The surface this binder covers is one face of a helix, where greasy side chains sit among charged ones, together with the loops beside it. It belongs to a DUF721 domain-containing protein from Actinomycetota, and the sequence shown may be a single domain of that protein. The binder is an antibody Fv. Every structure and outcome here is a computed prediction, and none is a laboratory measurement.

Target: MKKQKGPERINIEENSLGINFKKSEQIKNYFNKSSYPWKNDIVTGPLVNNVFIIYVNSKRLQDVIELESLKIINNIEKKLGFSVNSILVQLQNNQQK

Starting design: VH: QVQLLESGAELARPGASVKLSCKASGYTFTDYTMQWVRQRPGQGLEWIGAIDPGSGSTRYSQKFKGKATLTADTSSSTASMQLSSLASEDSAVYYCARYEPFELYWGQGTSVTVSS VL: DIQMTQSPSSLSASLGGKVTITCKANQDIEKYVAWYQHKPGKGPRLLIYYAQKLESGISSRFSGSGSGRDYSFSISNLEPEDAATYYCLQSLSGTMTFGGGTKLEIK

Backbone model:
């Protein structure tokens, strides 16, 4: 929570938006070291209230990750030792479509 | 709109080298890998290799290691393939293709003819 | 490299019929396989991805299945425009291998 001791000592709240920065970085490193054929076709987002966000530029890749999401979650939990409730895959098809 | 414009036809002698180019437009060049594929007369499609233009990382079919060298120039949005030590069996149409998981967006192809 | 053995190499069938084409990999490819239709003068057209997902805008007459090393692709209720060469393509681990192709003729 916020500290109210002078302007320069105001800490930015960890988890005030439900973001777990440490676990987010651990999951990012998990994917970077993984053998998933699409590991370089994604951008990992934050873990927000135990929902992990993945950004993709391909609807077909969105479908693949969504179809395999429970298997991916199980692999993350076994490797990293903490729970992930779900994966939210967001399509970033901005100027390409 | 995604467009891949490949360089013109090549006529070469055995043992020579050629460099094929593929100019990309209509998308962010560094966001997608570029594939190279050939089709020999009367034959099926053969994957040669791929390059990630953002990192410069390359991958090659074992058959084409030492034969093909892939490069990318991000300032001109151009992928290139150099074919070395050409032989008659290298006569083919060579395609670049942008990969977007499972979809391929193809160039028009470059004919390479190797004759003595 | 992963090898893909596609069969048959050619096939002839009647309008309204059904055909099945197979691809076998020399290792588990984890459903990272797609099926393409290739007609002269055009680039290959994606039909099926991830072994069994139908591409948007593609007729449900096309289907795919399989896992591990063994994959199948079928066309039901054959139409004249289905005459083409069909390819499987594996994309596991960022390398790719086309099957040898199947030329389909409609009698």

Numbering runs sequentially along each chain. Binder residues are marked VH or VL, and unmarked residues are the target's. At the start, the VH CDR3 loop lies against Arg60, Leu61 and Val64. VL tyrosines 32, 49 and 50 reach from Pro37 and Trp38 across the helix, and VL Glu55 pairs with Arg60. Each step is compared with the current lead, initially the starting design.

Would the VL M96W variant outcompete the starting design for the target?

Prediction: Yes, plausibly it would, and it becomes the current lead. Neither methionine nor tryptophan at this CDR3 position keeps a steady hold on the target, and VL Leu46 stops resting on Arg60, so the contacts do not explain the gain. This position usually faces VH, where a larger ring might steady the binding loops.

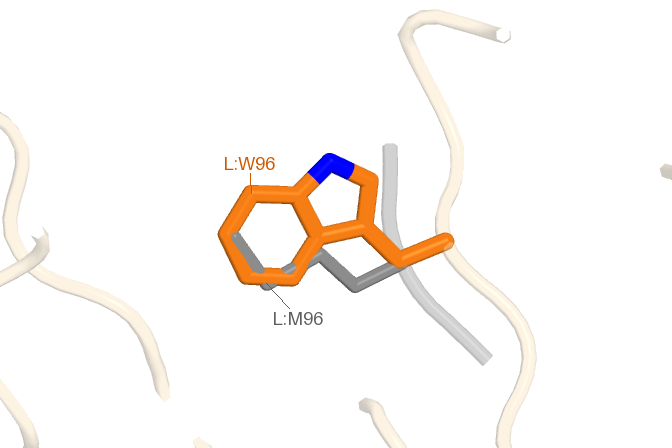
VL M96W, with no target residue near enough to draw; close-ups show the old side chain in gray, the new one in orange and target residues in blue. Each close-up shows one of several predicted models, with close polar atoms joined by dashes; the discussion ignores those that don't recur across predictions.

Would VH G26A/R98L with VL Y50N be preferred over the current lead for engaging the target?

Prediction: No, the lead binds far better, and the variant cannot be placed reliably. In the lead, VH Gly26 and VH Arg98 only graze Gln96, whereas VL Tyr50, in CDR2, lies across Val64, Leu67 and Glu68 and hydrogen-bonds to the glutamate. A short, polar asparagine seems a poor cover for that patch, though the three swaps cannot be separated.

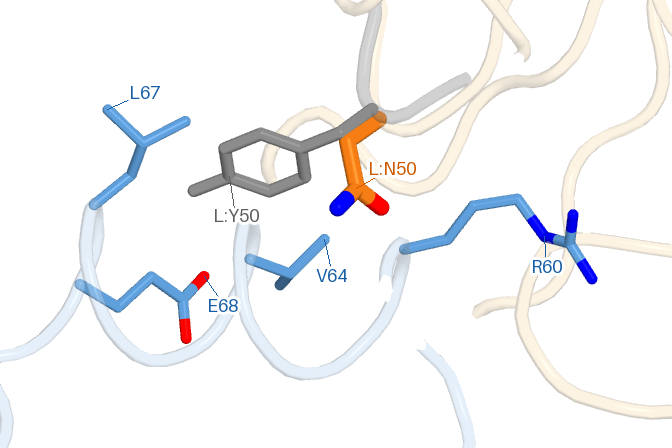
VL Y50N, overlaid on the earlier design's pose, with Arg60, Val64, Leu67 and Glu68.

Will VH P101S with VL E30F/S93F let the binder engage the target more strongly?

Prediction: No, far less strongly, with no dependable pose. The lead's VH Pro101 nestles against Asp41, Ser58 and Leu61 while its backbone hydrogen-bonds to Arg60, and serine would probably loosen that turn. Phenylalanine cannot reproduce the salt bridge from VL Glu30 to Lys71. VL Ser93 has no lasting contact to lose. Any of the three may contribute.

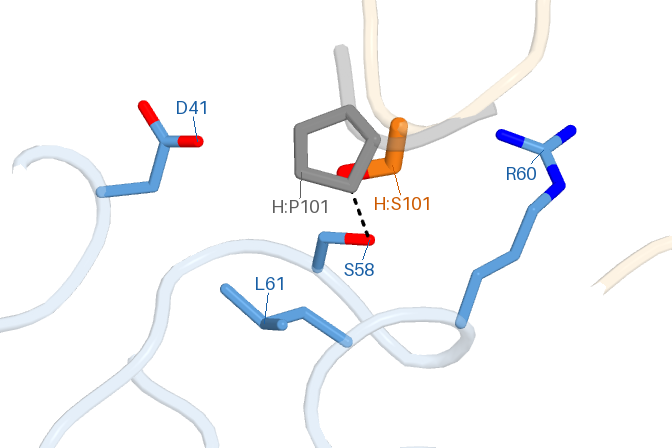
VH P101S with Asp41, Ser58, Arg60 and Leu61.

Suppose someone swapped in VL Y49D. Would that be an upgrade for binding?

Prediction: No, a large downgrade that leaves the binding pose uncertain. Although it is a framework residue, VL Tyr49 presses on Arg60 and Val64 and hydrogen-bonds to Asp63. Aspartate removes the ring and would bring a negative charge near Asp63, which probably outweighs any attraction to the arginine.

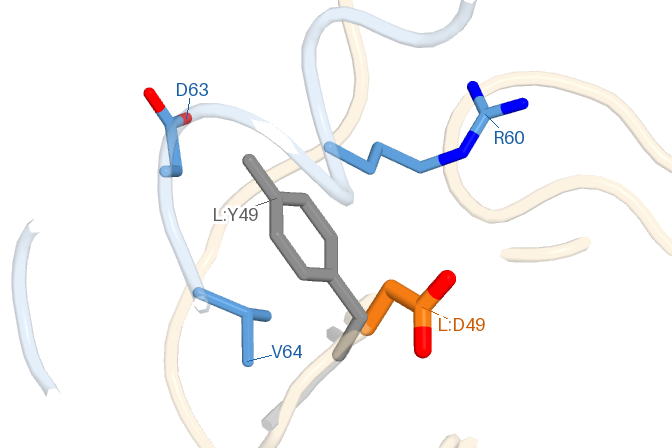
VL Y49D, overlaid on the earlier design's pose, with Arg60, Asp63 and Val64.

Would the VH T28L/Y99K/P101Y variant outcompete the current lead?

Prediction: No, plausibly it would lose by a wide margin. VH position 28 has no steady contact either way, and VH Lys99 gives up the tyrosine's faint touch on Asp41. VH Tyr101 hydrogen-bonds to Asp41 and packs there and on Ser58, Arg60 and Leu61, but the backbone bond to Arg60 disappears, and VH Phe102 leaves Val64. New salt bridges, from VH Glu103 to Arg60 and VL Lys31 to Glu68, do not rescue it. The shape of the CDR3 loop may matter more than these additions.

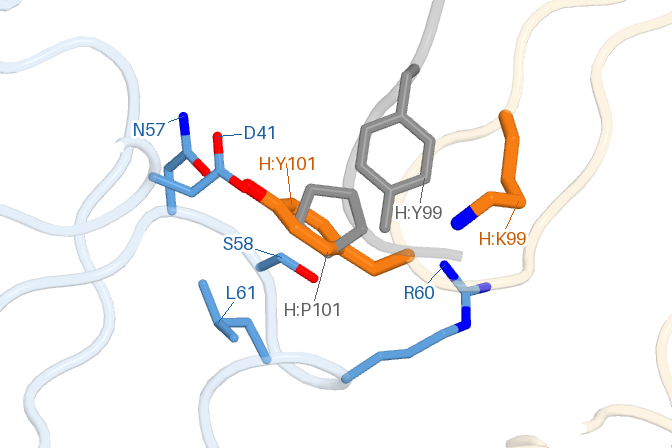
VH Y99K/P101Y with Asp41, Asn57, Ser58, Arg60 and Leu61.

Would VH E100A with VL Y32H/Y50F be preferred over the current lead?

Prediction: No, the lead binds much better, and no trustworthy pose emerges. VL Tyr32, in CDR1, packs against Pro37, Trp38, Val64 and Glu68, hydrogen-bonding to Trp38 and Glu68. Histidine has less reach, and phenylalanine at VL 50 lacks the hydroxyl for its own bond to Glu68. VH Glu100 binds Arg60 through its backbone, which alanine could in principle preserve. The tyrosine swaps are therefore the likelier causes, though neither is isolated.

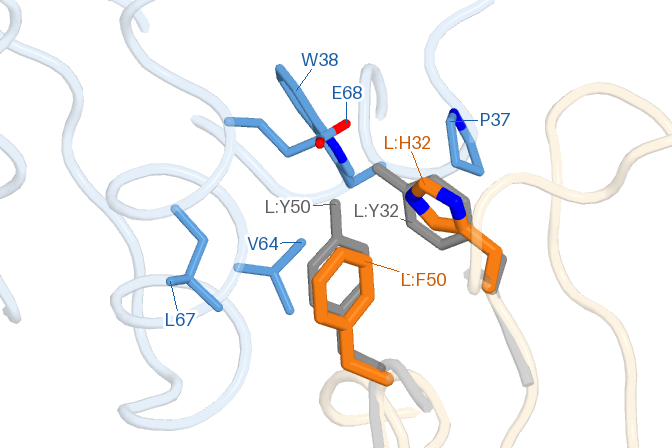
VL Y32H/Y50F with Pro37, Trp38, Val64, Leu67 and Glu68.

Will VL K31H let the binder engage the target more strongly?

Prediction: Yes, more strongly, and the swap joins Trp96 in the lead's VL. Neither lysine nor histidine at this CDR1 position touches the target steadily, so no direct contact accounts for the result. An indirect effect on the neighboring VL Glu30 and VL Tyr32 is possible.

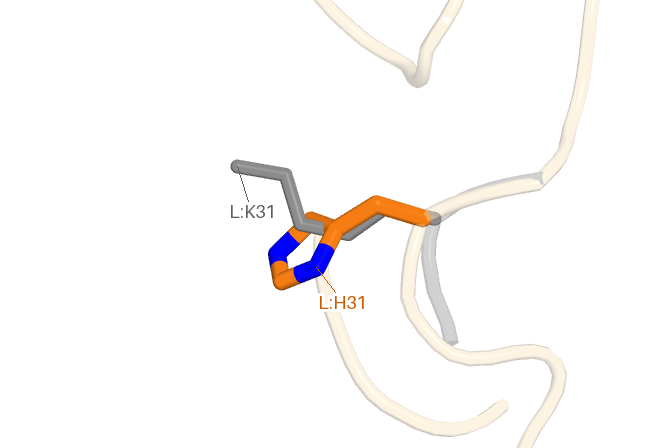
VL K31H, with no target residue close enough to appear.

Suppose someone swapped in VL Y50L. Would binding be upgraded?

Prediction: No, sharply downgraded. Leucine still covers Val64 and Leu67, but loses both the packing and the hydrogen bond with Glu68. VL Tyr49 also slips off Val64, while VL Leu46 returns to Arg60. Hydrophobic bulk alone appears insufficient, since tyrosine serves both the greasy patch and the acid at its edge.

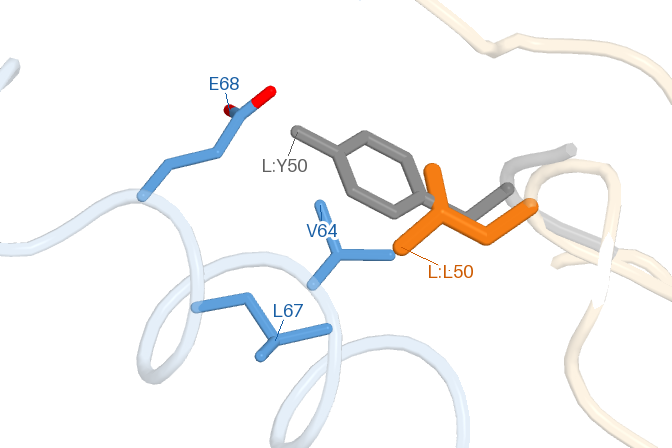
VL Y50L with Val64, Leu67 and Glu68.

Would the VH Y99S variant outcompete the current lead for the target?

Prediction: No, plausibly it would lose. VH Tyr99 only brushes Asp41, and serine makes no steady contact. Next door, VH Glu100 loses its backbone hydrogen bond to Arg60, although VL Leu46 gains contact with that arginine. The ring may help by bracing CDR3 so that its backbone faces the target.

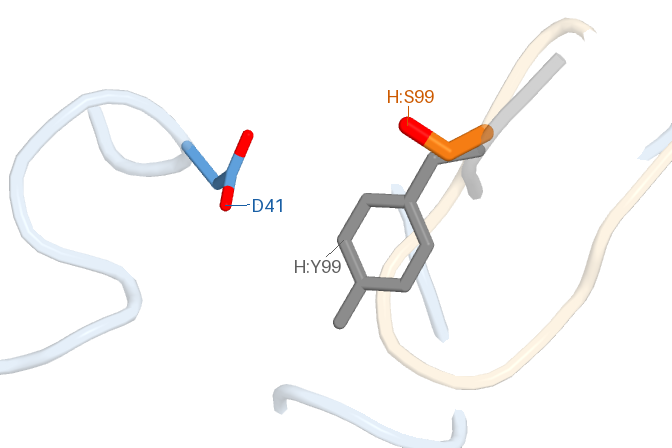
VH Y99S with Asp41.

Would VH P101Y alone be preferred over the current lead?

Prediction: No, the lead binds better. Tyrosine retains the proline's packing on Asp41, Ser58 and Leu61 and its backbone bond to Arg60, and adds a hydrogen bond to Asp41. However, VH Phe102 comes away from Arg60, and VL Tyr49 from Val64. A compact, rigid proline seems to let its neighbors seat more closely.

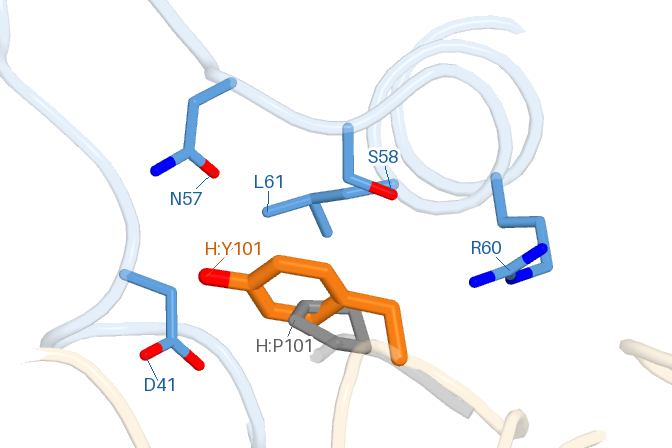
VH P101Y with Asp41, Asn57, Ser58, Arg60 and Leu61.

Will VH Y99M with VL Y32T/L92I strengthen engagement of the target?

Prediction: No, it binds far less strongly, and its placement is unresolved. VH Tyr99 and VL Leu92 only skim Asp41 and Pro37, respectively. The biggest direct change is probably at VL 32, where threonine is too short to span Pro37, Trp38, Val64 and Glu68 as tyrosine does. Losing the ring at VH 99 may add to the cost.

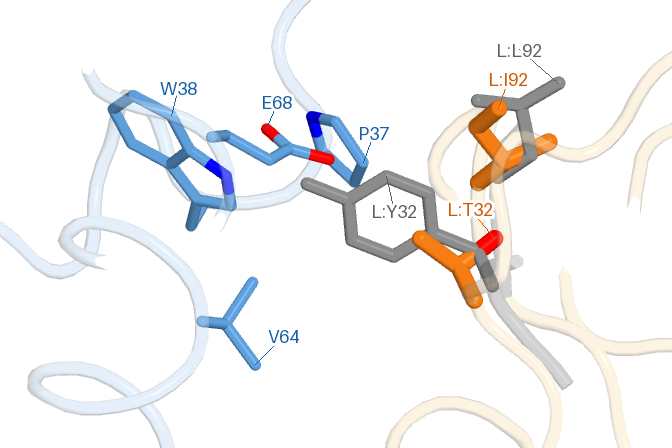
VL Y32T/L92I, overlaid on the earlier design's pose, with Pro37, Trp38, Val64 and Glu68.

Suppose someone swapped in VL Y50R. Would that be an upgrade?

Prediction: No, a steep downgrade. Arginine forms a salt bridge with Glu68 and keeps Val64, but abandons Leu67. VL Lys53 loses Asp63 and Leu67, and VH Phe102 loses Arg60, while VH gains contacts at Asn57 and Ser58. The binder appears to shift toward that loop, suggesting that a charge pair cannot replace the ring's broad fit on the helix.

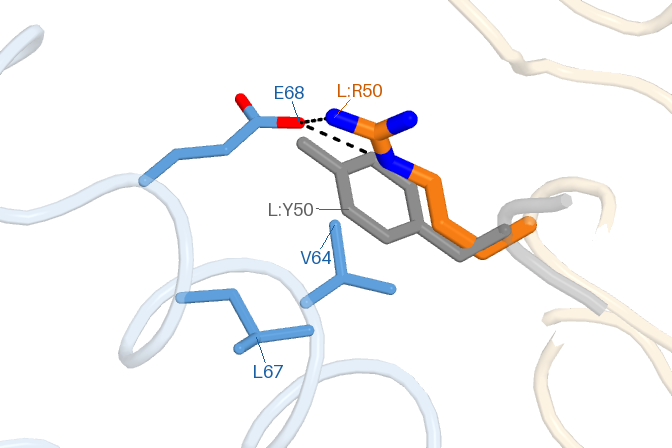
VL Y50R with Val64, Leu67 and Glu68.

Would the VL L92G variant outcompete the current lead?

Prediction: No, plausibly it would lose. Glycine, like leucine, makes only glancing contact with Pro37. The differences lie elsewhere: VL Lys53 lifts off Asp63 and Leu67, while VH Tyr32 meets Asn57 and VL Leu46 meets Arg60. Removing the side chain may make VL CDR3 more flexible and let the binder tilt.

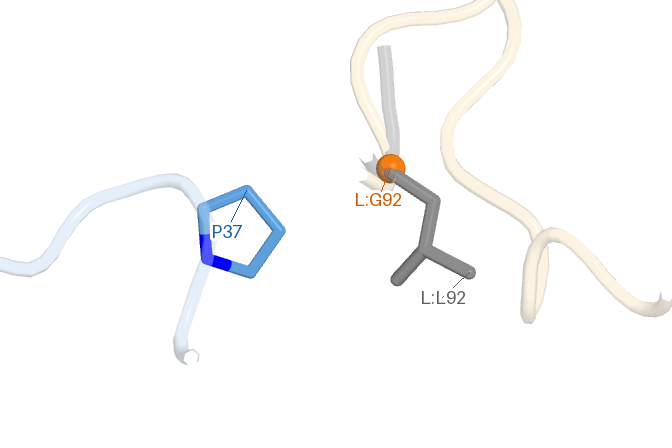
VL L92G with Pro37.

Would VH F102Y be preferred over the current lead for engaging the target?

Prediction: No; neither binds noticeably better, so the lead stays. Tyrosine keeps this CDR3 position's contact with Val64 but drops the one with Arg60. VH Pro101 trades packing on Ser58 for a backbone hydrogen bond to it. These small changes may cancel out.

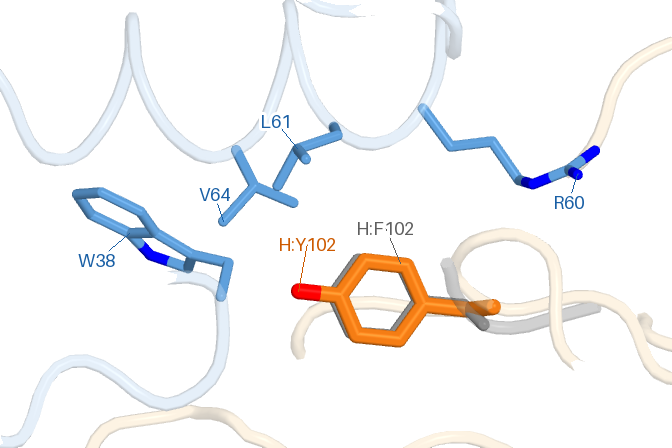
VH F102Y with Trp38, Arg60, Leu61 and Val64.

Will VH F102Y with VL L92R/G94S let the binder engage the target more strongly?

Prediction: Yes, more strongly, and all three swaps pass into the lead. VH Tyr102 and VH Pro101 behave as in the previous step. Where leucine merely grazed Pro37, the longer VL Arg92 hydrogen-bonds to the backbone of Ser35. VL position 94 has no steady contact before or after. Since VH F102Y alone is neutral, the gain probably involves the VL pair, although the arginine's share cannot be separated from the serine's.

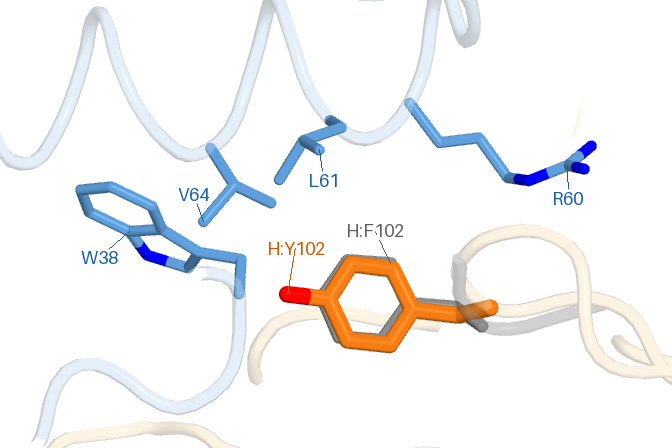
VH F102Y with Trp38, Arg60, Leu61 and Val64.

Suppose someone swapped in VL E55I. Would that be an upgrade for binding?

Prediction: No, a major downgrade. VL Glu55, in CDR2, forms a salt bridge with Arg60. Isoleucine can lean against the arginine but cannot balance its charge, which is probably costly for a residue so surrounded by the binder.

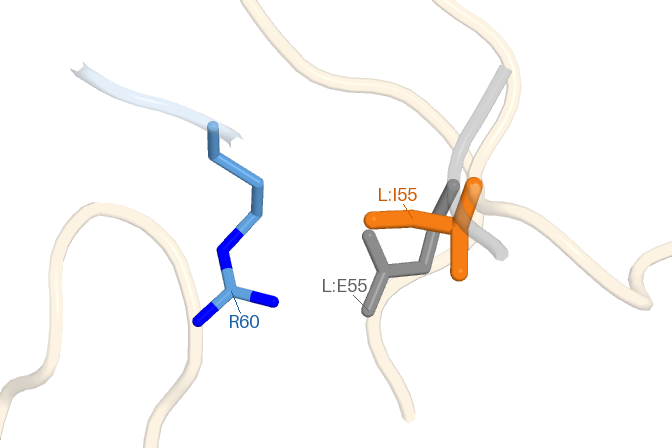
VL E55I with Arg60.

The best design overall carries VH F102Y and VL K31H/L92R/G94S/M96W. It is predicted to bind far better than the starting design, with a confidently modelled interface.

Final design: VH: QVQLLESGAELARPGASVKLSCKASGYTFTDYTMQWVRQRPGQGLEWIGAIDPGSGSTRYSQKFKGKATLTADTSSSTASMQLSSLASEDSAVYYCARYEPYELYWGQGTSVTVSS VL: DIQMTQSPSSLSASLGGKVTITCKANQDIEHYVAWYQHKPGKGPRLLIYYAQKLESGISSRFSGSGSGRDYSFSISNLEPEDAATYYCLQSRSSTWTFGGGTKLEIK

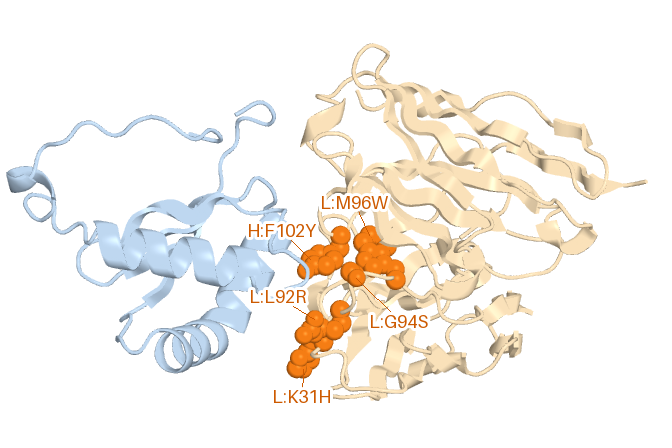
The whole final complex, with the target pale blue, the binder pale orange and side chains that differ from the start as orange spheres.

What does this target want from a binder?

The predictions favor an aromatic cover over the helix, with polar partners for its charged residues. Tyrosines at VL 32, 49 and 50 surround Val64 while hydrogen-bonding to Trp38, Asp63 and Glu68, respectively. The evidence is firmest at VL 49 and 50, since VL 32 changes only alongside other swaps. Arg60 is best met by an acid at VL 55 and by the backbone of VH Glu100 and VH Pro101, with compact proline preferred at 101, tyrosine behind it at 99, and either phenylalanine or tyrosine at 102.

At the rim, the favored design keeps VL Glu30 against Lys71 and VL Lys53 on Asp63 and Leu67, and adds VL Arg92 reaching Ser35. VL His31 and VL Trp96 improve predicted binding without steady contact. The changes to avoid are trading the helix-facing tyrosines for aliphatic or charged residues, removing Arg60's acidic partner, shrinking VH 99 or VL 92 to a very small residue, and adding a hydrogen bond or salt bridge at the expense of the packing around it.